# A minibinder on the helical face of a sigma factor

The surface that the binder covers belongs to an alphaproteobacterial RNA polymerase sigma factor and is formed mostly by helices. It combines a patch of aromatic and aliphatic side chains with a neighbouring stretch rich in aspartate and glutamate. The binder, a miniprotein of 86 residues, meets it with its first and third helices.

Target sequence: MAAKADWEAALRGDRAAFQAIVTPHLKELFEAARRELQYRVAIGDLGPDDLAPEELAGEVLIRAWQDRHRRPPGVGTRAWLLALLFRVVDDIVRREARFRNLARVSLEAPVPAEPVYDDDESF

Starting design: SEEEYKSAKKQRREAMAAIFKNILKVQAIEKAGGEDEEKEIAEAKKKLLESLQEIKKKYLEKSGEVDFEIVASHKTVPVKMLEIFV

Co-folded model of the target and the binder:
């Protein structure tokens, strides 16, 4: 009952409602993020210093807020957050791979200053 | 430079750890069930905000125009978390 009403309020921009919806799942999200990052480091998709579980969980929560209107009917909050986790980590891995590829290309080209690629602002 | 990039990533990680820790503290206070928890929650949120404003200020001092734009306008995870949870 509260969850449906909270989602409607969150869709209208009520941040407190969104917080109430996601807060019960935060520890599970964090643990899933930690496991996923351990896996991605083990297979070489990420270096051990590229991303912390808190950062991954935070990006999942931001994505959930931004895309709250796109949550499919019938998908509960827990399942949706976990699905977002995998999409978000894939996006981050691709972003890091693009950064590494651009750095490699710069080393093959004449050695110019190319600070645009330290686009931490892509953060 | 590469050292600056690594430092910025470390600072972002530290900021996110602080944010997440304080969100979990608020959750734990609420779950403990005291009826006067609103004051403790407000104090925890204020402390979180103050910590993150100091980190944001440090970013502005360290980098010029580019870092300011990142912190002020774009996909900076700590700033966006503040917007949602504070």
């Amino acid at each position: 009952m509260a969850a449906k009403a909270d989602w409607e309020a969150a869709l209208r921009g009520d941040r407190a409602a969104f917080q109430a919806i996601v807060t019960p799942h935060l520890k599970e999200l964090f643990e899933a993020a930690r496991r996923e990052l351990q896996y991605r480091v083990a297979i070489g998709d990420l270096g051990p210093d590229d991303l912390a579980p808190e950062e991954l969980a935070g990006e999942v929560l931001i994505r959930a807020w931004q895309d709250r209107h796109r949550r499919p009917p019938g998908v509960g909050t827990r399942a949706w957050l976990l699905a977002l986790l995998f999409r978000v980590v894939d996006d981050i891995v691709r972003r890091e791979a693009r950064f590494r590829n651009l750095a490699r290309v710069s080393l093959e080209a004449p050695v110019p200053a190319e600070p645009v690629y330290d686009d931490d602002e892509s953060f | 430079s590469e050292e600056e990039y690594k430092s910025a990533k470390k600072q972002r990680r530290e900021a996110m750890a602080a944010i997440f820790k304080n969100i979990l503290k608020v959750q734990a206070i609420e779950k403990a069930g005291g009826e006067d928890e609103e004051k403790e929650i407000a104090e925890a949120k204020k402390k979180l905000l103050e910590s993150l404003q100091e980190i944001k200020k440090k970013y502005l001092e360290k980098s010029g125009e580019v870092d300011f734009e990142i912190v002020a306008s774009h996909k900076t995870v700590p700033v966006k978390m503040l917007e949602i949870f504070v």

Initially, binder helix 1 runs from the target's acidic D49, D50, E54, E55 and E96 towards its T23 and L26. Binder helix 3 rests on the target's F18, V22, L61, I62 and W65. Each step mutates the best design so far. All structures and outcomes described here are computational predictions about the interface, not measurements.

## Helix 1 and the acidic stretch

The first step is A17K, at a helix 1 alanine that lies against the target's E54. For binding to the target, the mutation is predicted to be beneficial, and it is kept. K17 still rests on E54, while the binder's R13 loses its packing and salt bridge with target D49. Lysine forms no salt bridge at this stage, but a longer, positive side chain plausibly suits the acidic surroundings.

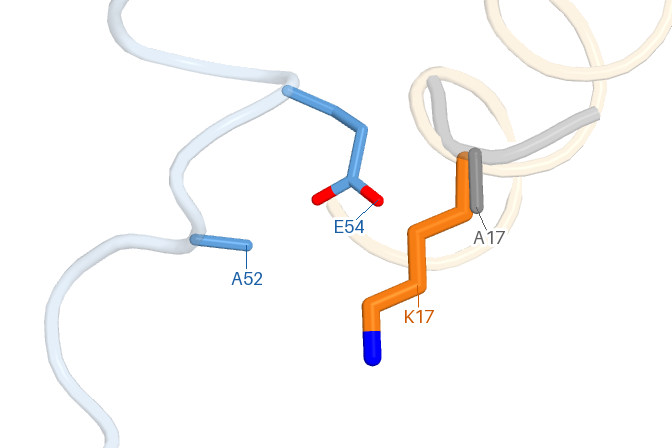
A17K beside target A52 and E54, with the old side chain in gray, the new one in orange and the target's residues in blue. The close-ups each come from a single predicted structure, whose polar contacts are dashed; some don't hold up in repeat predictions, and the text doesn't count them.

The next step combines Y5F, R12W and F20T in helix 1. Y5 hydrogen-bonds to target E96 and touches F99. R12 forms salt bridges with target E55 and E59, close to the like-charged R95, and F20 covers target E54, A57 and L61. This variant is expected to bind far less tightly than the best design so far and is discarded. It cannot be placed reliably on the target. Losing a hydroxyl, a charge or an aromatic ring could each matter, and their effects cannot be separated.

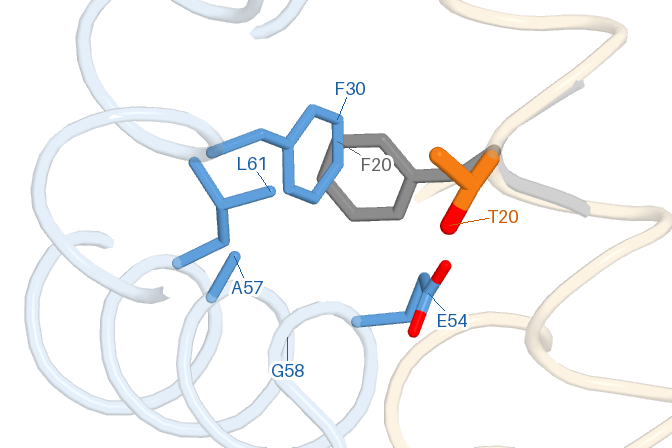
F20T with target F30, E54, A57, G58 and L61.

Q27I and K80Q follow. Q27, in helix 1, touches target T23 and hydrogen-bonds to its backbone, while K80, in helix 3, leans on target I62. The variant is predicted to lose affinity and is set aside. Both new side chains keep their packing partners, but the hydrogen bond disappears and the binder's F20 leaves target L61. Isoleucine's lack of a polar group is a possible cause, although K80Q may contribute.

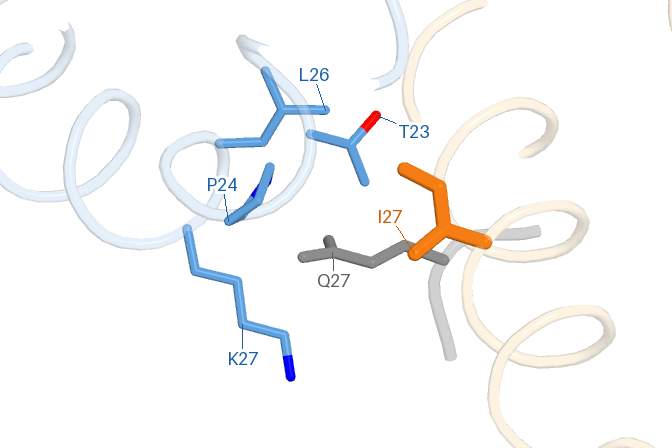
Q27I with target T23, P24, L26 and K27.

## The chain ends and helix 3

Y5R and V86F alter opposite ends of the binder. Y5 contacts target E96 and F99, whereas the terminal V86 only grazes target Q19. Against the best design so far, the variant is at a disadvantage in predicted binding, and it is dropped. The modelling yields no dependable arrangement of the complex, so contacts cannot explain the loss.

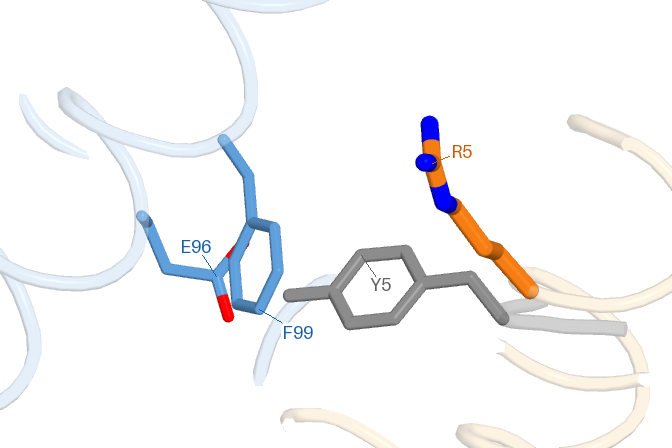
Y5R with target E96 and F99.

Y5R is then combined with K47E and V77M. Y5 again starts against target E96 and F99, K47 in helix 2 has no lasting target contact, and V77 in helix 3 touches target E59 and I62. Compared with the best design so far, these mutations produce tighter modelled binding, and all three are carried forward.

M77 lies against target E55 and I62, while R5 and E47 have no stable partner. Elsewhere, binder R13 gains a salt bridge to target E55, binder L24 meets target L26, and binder R12 loses its bridge to target E59. The longer, flexible methionine may fit this surface better than valine, but the gain belongs to the set.

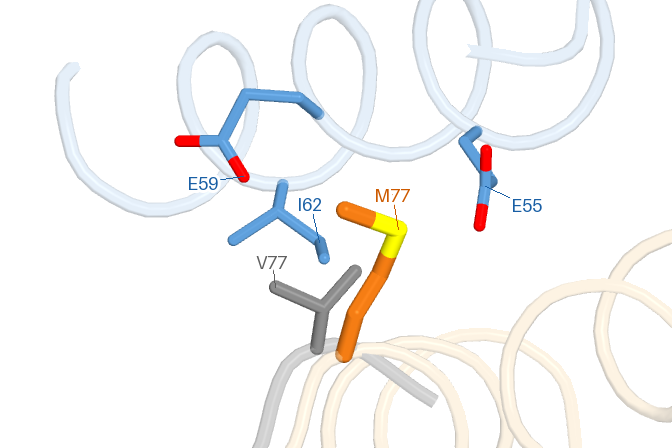
V77M with target E55, E59 and I62.

## The hydrophobic patch

R13M is paired with F85Y. R13 hydrogen-bonds to the backbone of target D49, lies along A52 and E55, and forms a salt bridge with the latter. F85, in helix 3, sits against target Q19, V22 and L61. In this variant the computed interaction is greatly weakened, and neither mutation is retained. No trustworthy binding geometry emerges. Methionine removes a charge that complements the target, and tyrosine adds a hydroxyl at a largely nonpolar site, so either could be responsible.

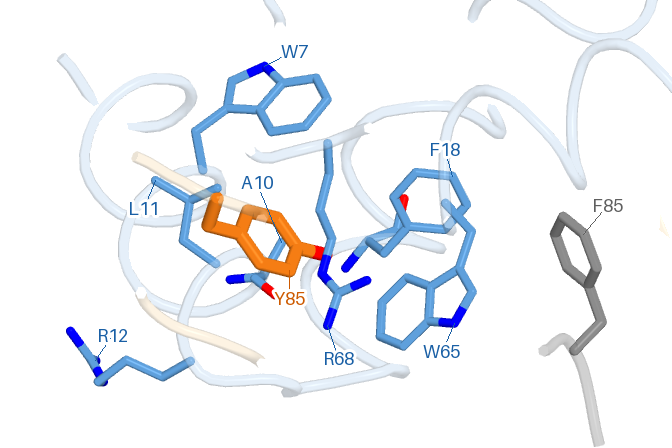
F85Y, laid onto the earlier design's pose, with the target's W7, A10, L11, R12, F18, W65 and R68.

I84Y changes a helix 3 residue that nestles among target F18, I62 and W65 and hydrogen-bonds through its backbone to target Q19. For binding, the mutation is predicted to be very harmful, and isoleucine stays. The variant's position on the target is uncertain. Since this is the only change, a reasonable inference is that the site suits a compact aliphatic side chain better than a large ring with a polar tip.

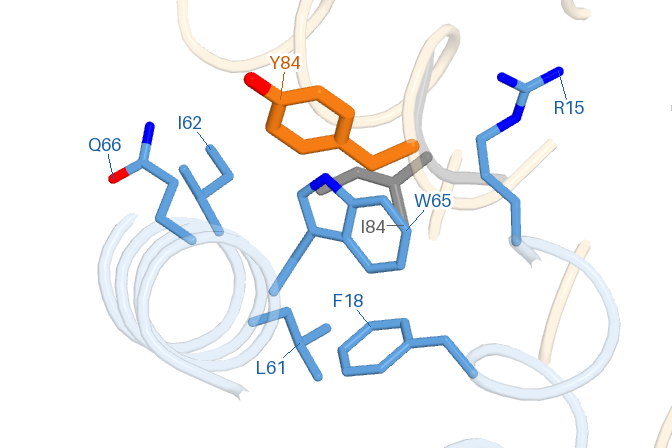
I84Y, laid onto the earlier design's pose, with target R15, F18, L61, I62, W65 and Q66.

R13K, Q27T and I84Q change three sites together: the arginine facing target D49, A52 and E55, the glutamine bonded to target T23, and the isoleucine in the hydrophobic patch. The variant is expected to bind much less tightly than the best design so far and is not kept. Its contacts cannot be assigned with confidence. Lysine retains the charge but lacks arginine's hydrogen-bonding geometry, threonine has less reach than glutamine, and Q84 brings an amide to a nonpolar site. Any of these may contribute.

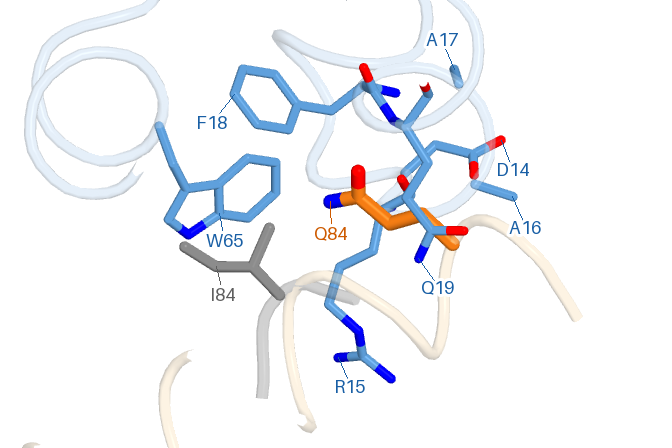
I84Q, laid onto the earlier design's pose, with target D14, R15, A16, A17, F18, Q19 and W65.

## The periphery and the rim at target T23

E2A and V86F concern the binder's termini, where E2 makes no regular target contact and V86 brushes target Q19. The variant is predicted to gain affinity and becomes the best design so far. Neither new residue engages the target consistently, and binder L24 loses its contact with target L26, so the contacts do not explain the gain. Like Y5R, V86F has now appeared in both a favourable and an unfavourable combination, which cautions against judging a mutation from a mixed step.

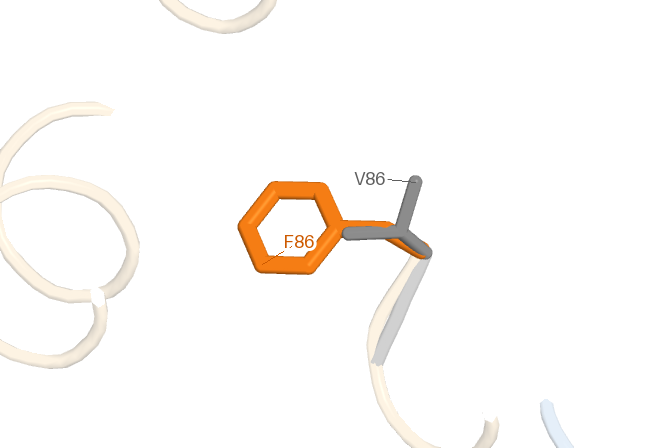
V86F, with no target residue near enough to be drawn.

Q27I is next made by itself, replacing the glutamine that touches target T23 and bonds to its backbone. In predicted binding, the advantage goes to the best design so far by a wide margin, and Q27 remains. I27 packs against target T23 and L26 but cannot form the hydrogen bond. With no accompanying mutation, this suggests that the polar link is worth more than the added nonpolar contact.

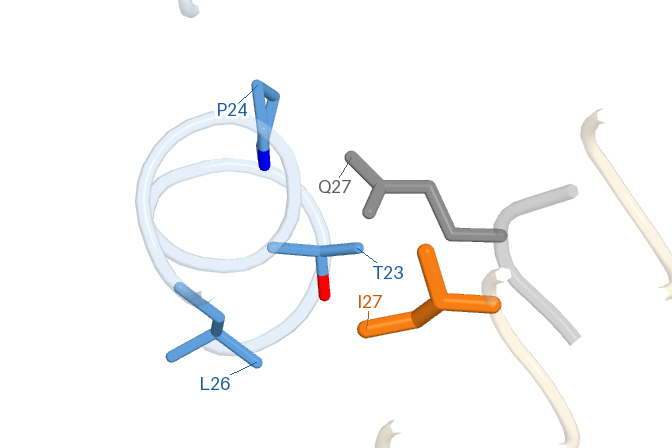
Q27I with target T23, P24 and L26.

D67N, in a binder loop, and K75Q, in helix 3, replace charged residues that have no persistent contact with the target. Compared with the best design so far, they produce tighter computed binding, and both are adopted. The new amides also stay clear of the target, leaving the improvement without an explanation in the contacts.

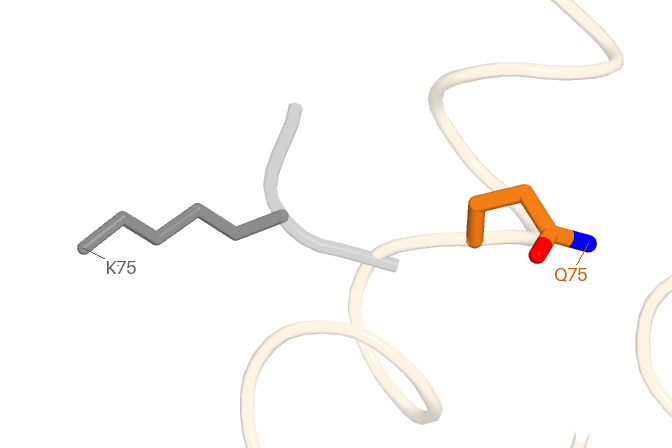
K75Q, with the old binder laid onto the new pose and no target residue near enough to be drawn.

Q27I and K80Q are applied to this updated design, in which Q27 still bonds to target T23 and K80 still touches target I62. The modelled interaction is weakened, and the pair is rejected. As before, both packing contacts survive and the hydrogen bond does not. The loss is milder than for Q27I alone, but the parent designs differ, so K80Q cannot be credited with softening it.

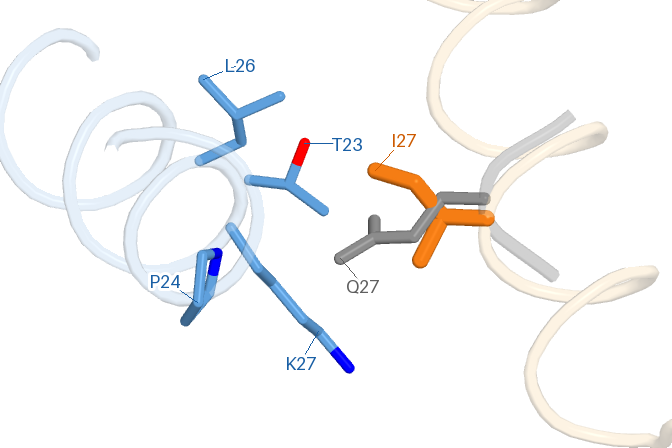
Q27I beside target T23, P24, L26 and K27.

Another step joins Q27I to V66P and V71I. Unlike Q27, with its bond to target T23, neither the loop residue V66 nor V71 in helix 3 has a regular partner on the target. For binding, the combination is predicted to be strongly harmful, and it is discarded. I27 merely touches T23, and P66 and I71 remain outside the interface. The missing hydrogen bond is again a likely cause, although proline might also constrain the loop.

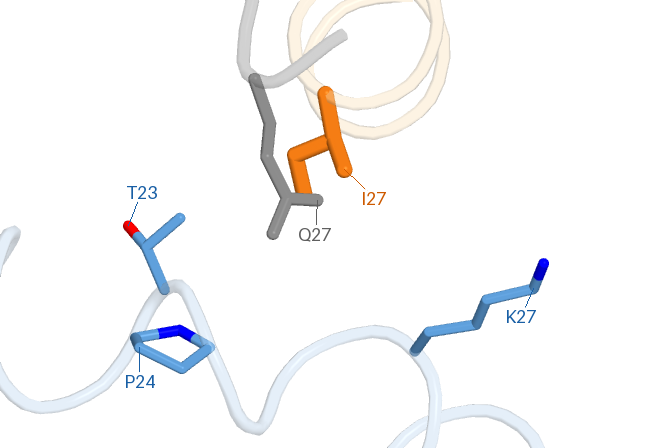
Q27I with target T23, P24 and K27.

## The charged face of helix 1

R5G and M16L both fall in helix 1. In the current design R5 rests on target F99, and M16 lies across target E54 and E55. The variant is expected to bind far less tightly than the best design so far and is set aside.

G5 has no lasting contact, L16 keeps methionine's partners, and the binder shifts on the target. Binder K9 loses its salt bridge to target E96. Binder R13 loses a backbone hydrogen bond to target E55 but gains a bridge to D49, and binder M77 reaches target G58 and E59. Glycine may destabilise the helix, or branched leucine may seat it differently. The added contacts evidently do not compensate.

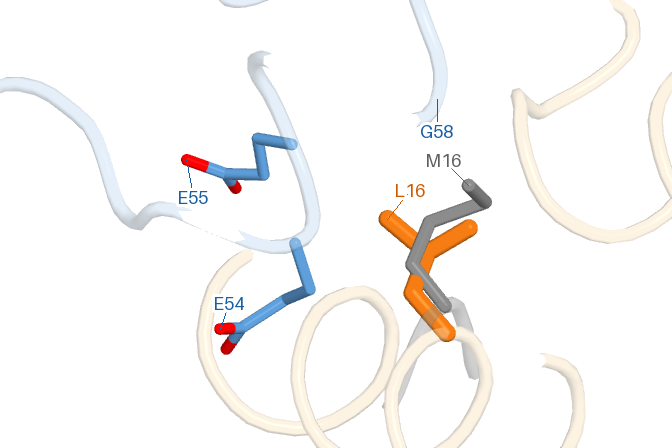
M16L with target E54, E55 and G58.

K9R and R12F alter neighbouring positive residues of the binder. K9 forms salt bridges with target E96 and D120, and R12 with target E55 and D120. The variant is predicted to lose a great deal of affinity and is dropped. No reliable placement is found for it. Because K9R conserves charge, the aromatic replacement of R12 is the more obvious suspect, though the step does not isolate it.

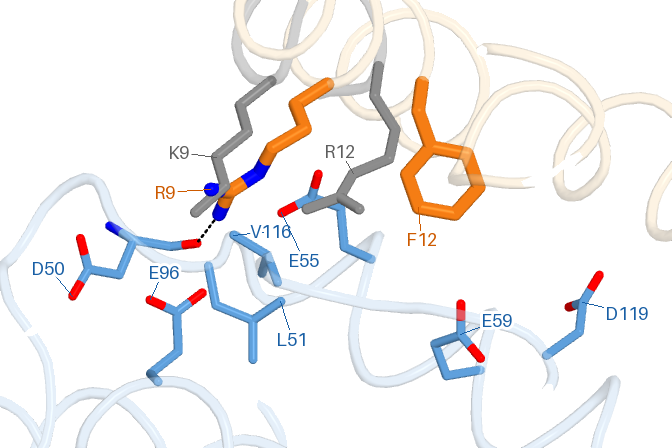
K9R and R12F with target D50, L51, E55, E59, E96, V116 and D119.

R12W is combined with H74N. R12 pairs with target E55 and D120, while H74, in helix 3, only skims D120. The computed binding comparison heavily favours the best design so far, which is retained. The variant has no well-defined position on the target. Every variant with an aromatic residue at binder position 12 has fared much worse, consistent with a need for positive charge there, although each also carries other mutations.

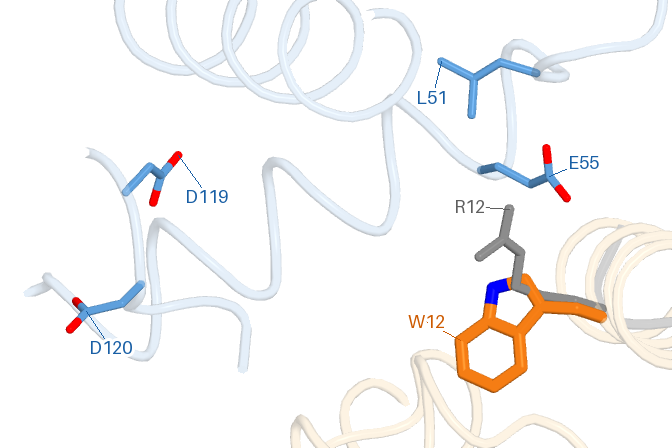
R12W with target L51, E55, D119 and D120.

K17N is paired with I70Y. By this stage K17 both touches target E54 and forms a salt bridge with it, whereas I70 in helix 3 has no settled target contact. Compared with the best design so far, the mutations produce looser predicted binding and are not kept. N17 still touches E54 but offers a hydrogen bond in place of the salt bridge. Y70 finds no stable partner, and binder K9 loses its bridge to target E96. Together with A17K, this suggests that position 17 benefits from a positive charge, though I70Y may play a part.

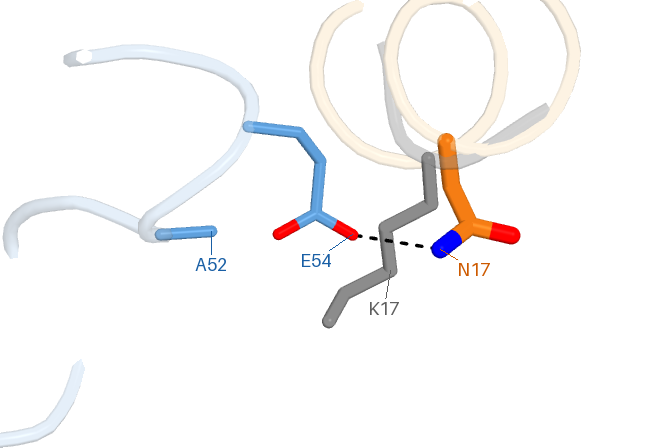
K17N with target A52 and E54.

## The interface as a whole

The best design overall carries E2A, Y5R, A17K, K47E, D67N, K75Q, V77M and V86F. It is predicted to bind far better than the starting design, and its interface is modelled with confidence.

Final design: SAEERKSAKKQRREAMKAIFKNILKVQAIEKAGGEDEEKEIAEAKKELLESLQEIKKKYLEKSGEVNFEIVASHQTMPVKMLEIFF

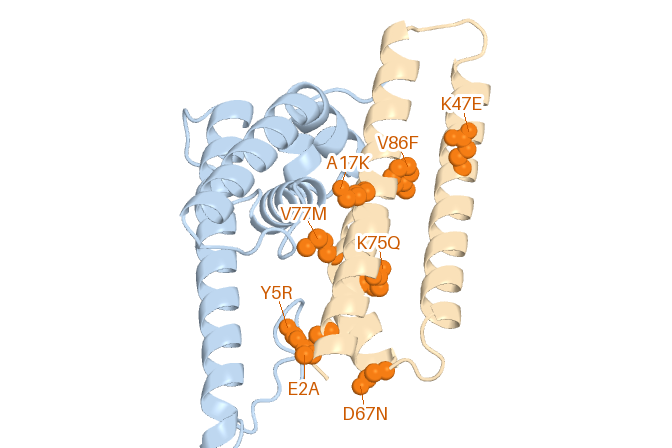
The final complex, with the target in pale blue, the binder in pale orange and the side chains that differ from the start as orange spheres.

The predictions favour a binder whose first helix presents positive side chains at positions 9, 12, 13 and 17 to the target's E54, E55, E96 and D120. Among the retained mutations, only A17K shows its benefit in isolation. On the same helix, M16 and F20 provide packing, and position 27 favours a glutamine that can reach the backbone of target T23.

On helix 3, the favoured design uses nonpolar M77, M81, I84 and F85 to cover the surface around target F18, V22, L61, I62 and W65. The clearest substitutions to avoid are tyrosine at binder position 84 and isoleucine at 27. With less certainty, since they come from combined steps, the predictions also argue against aromatic residues at 12, neutral residues at 13 or 17, added polarity at 20, 84 or 85, and glycine at 5 together with leucine at 16.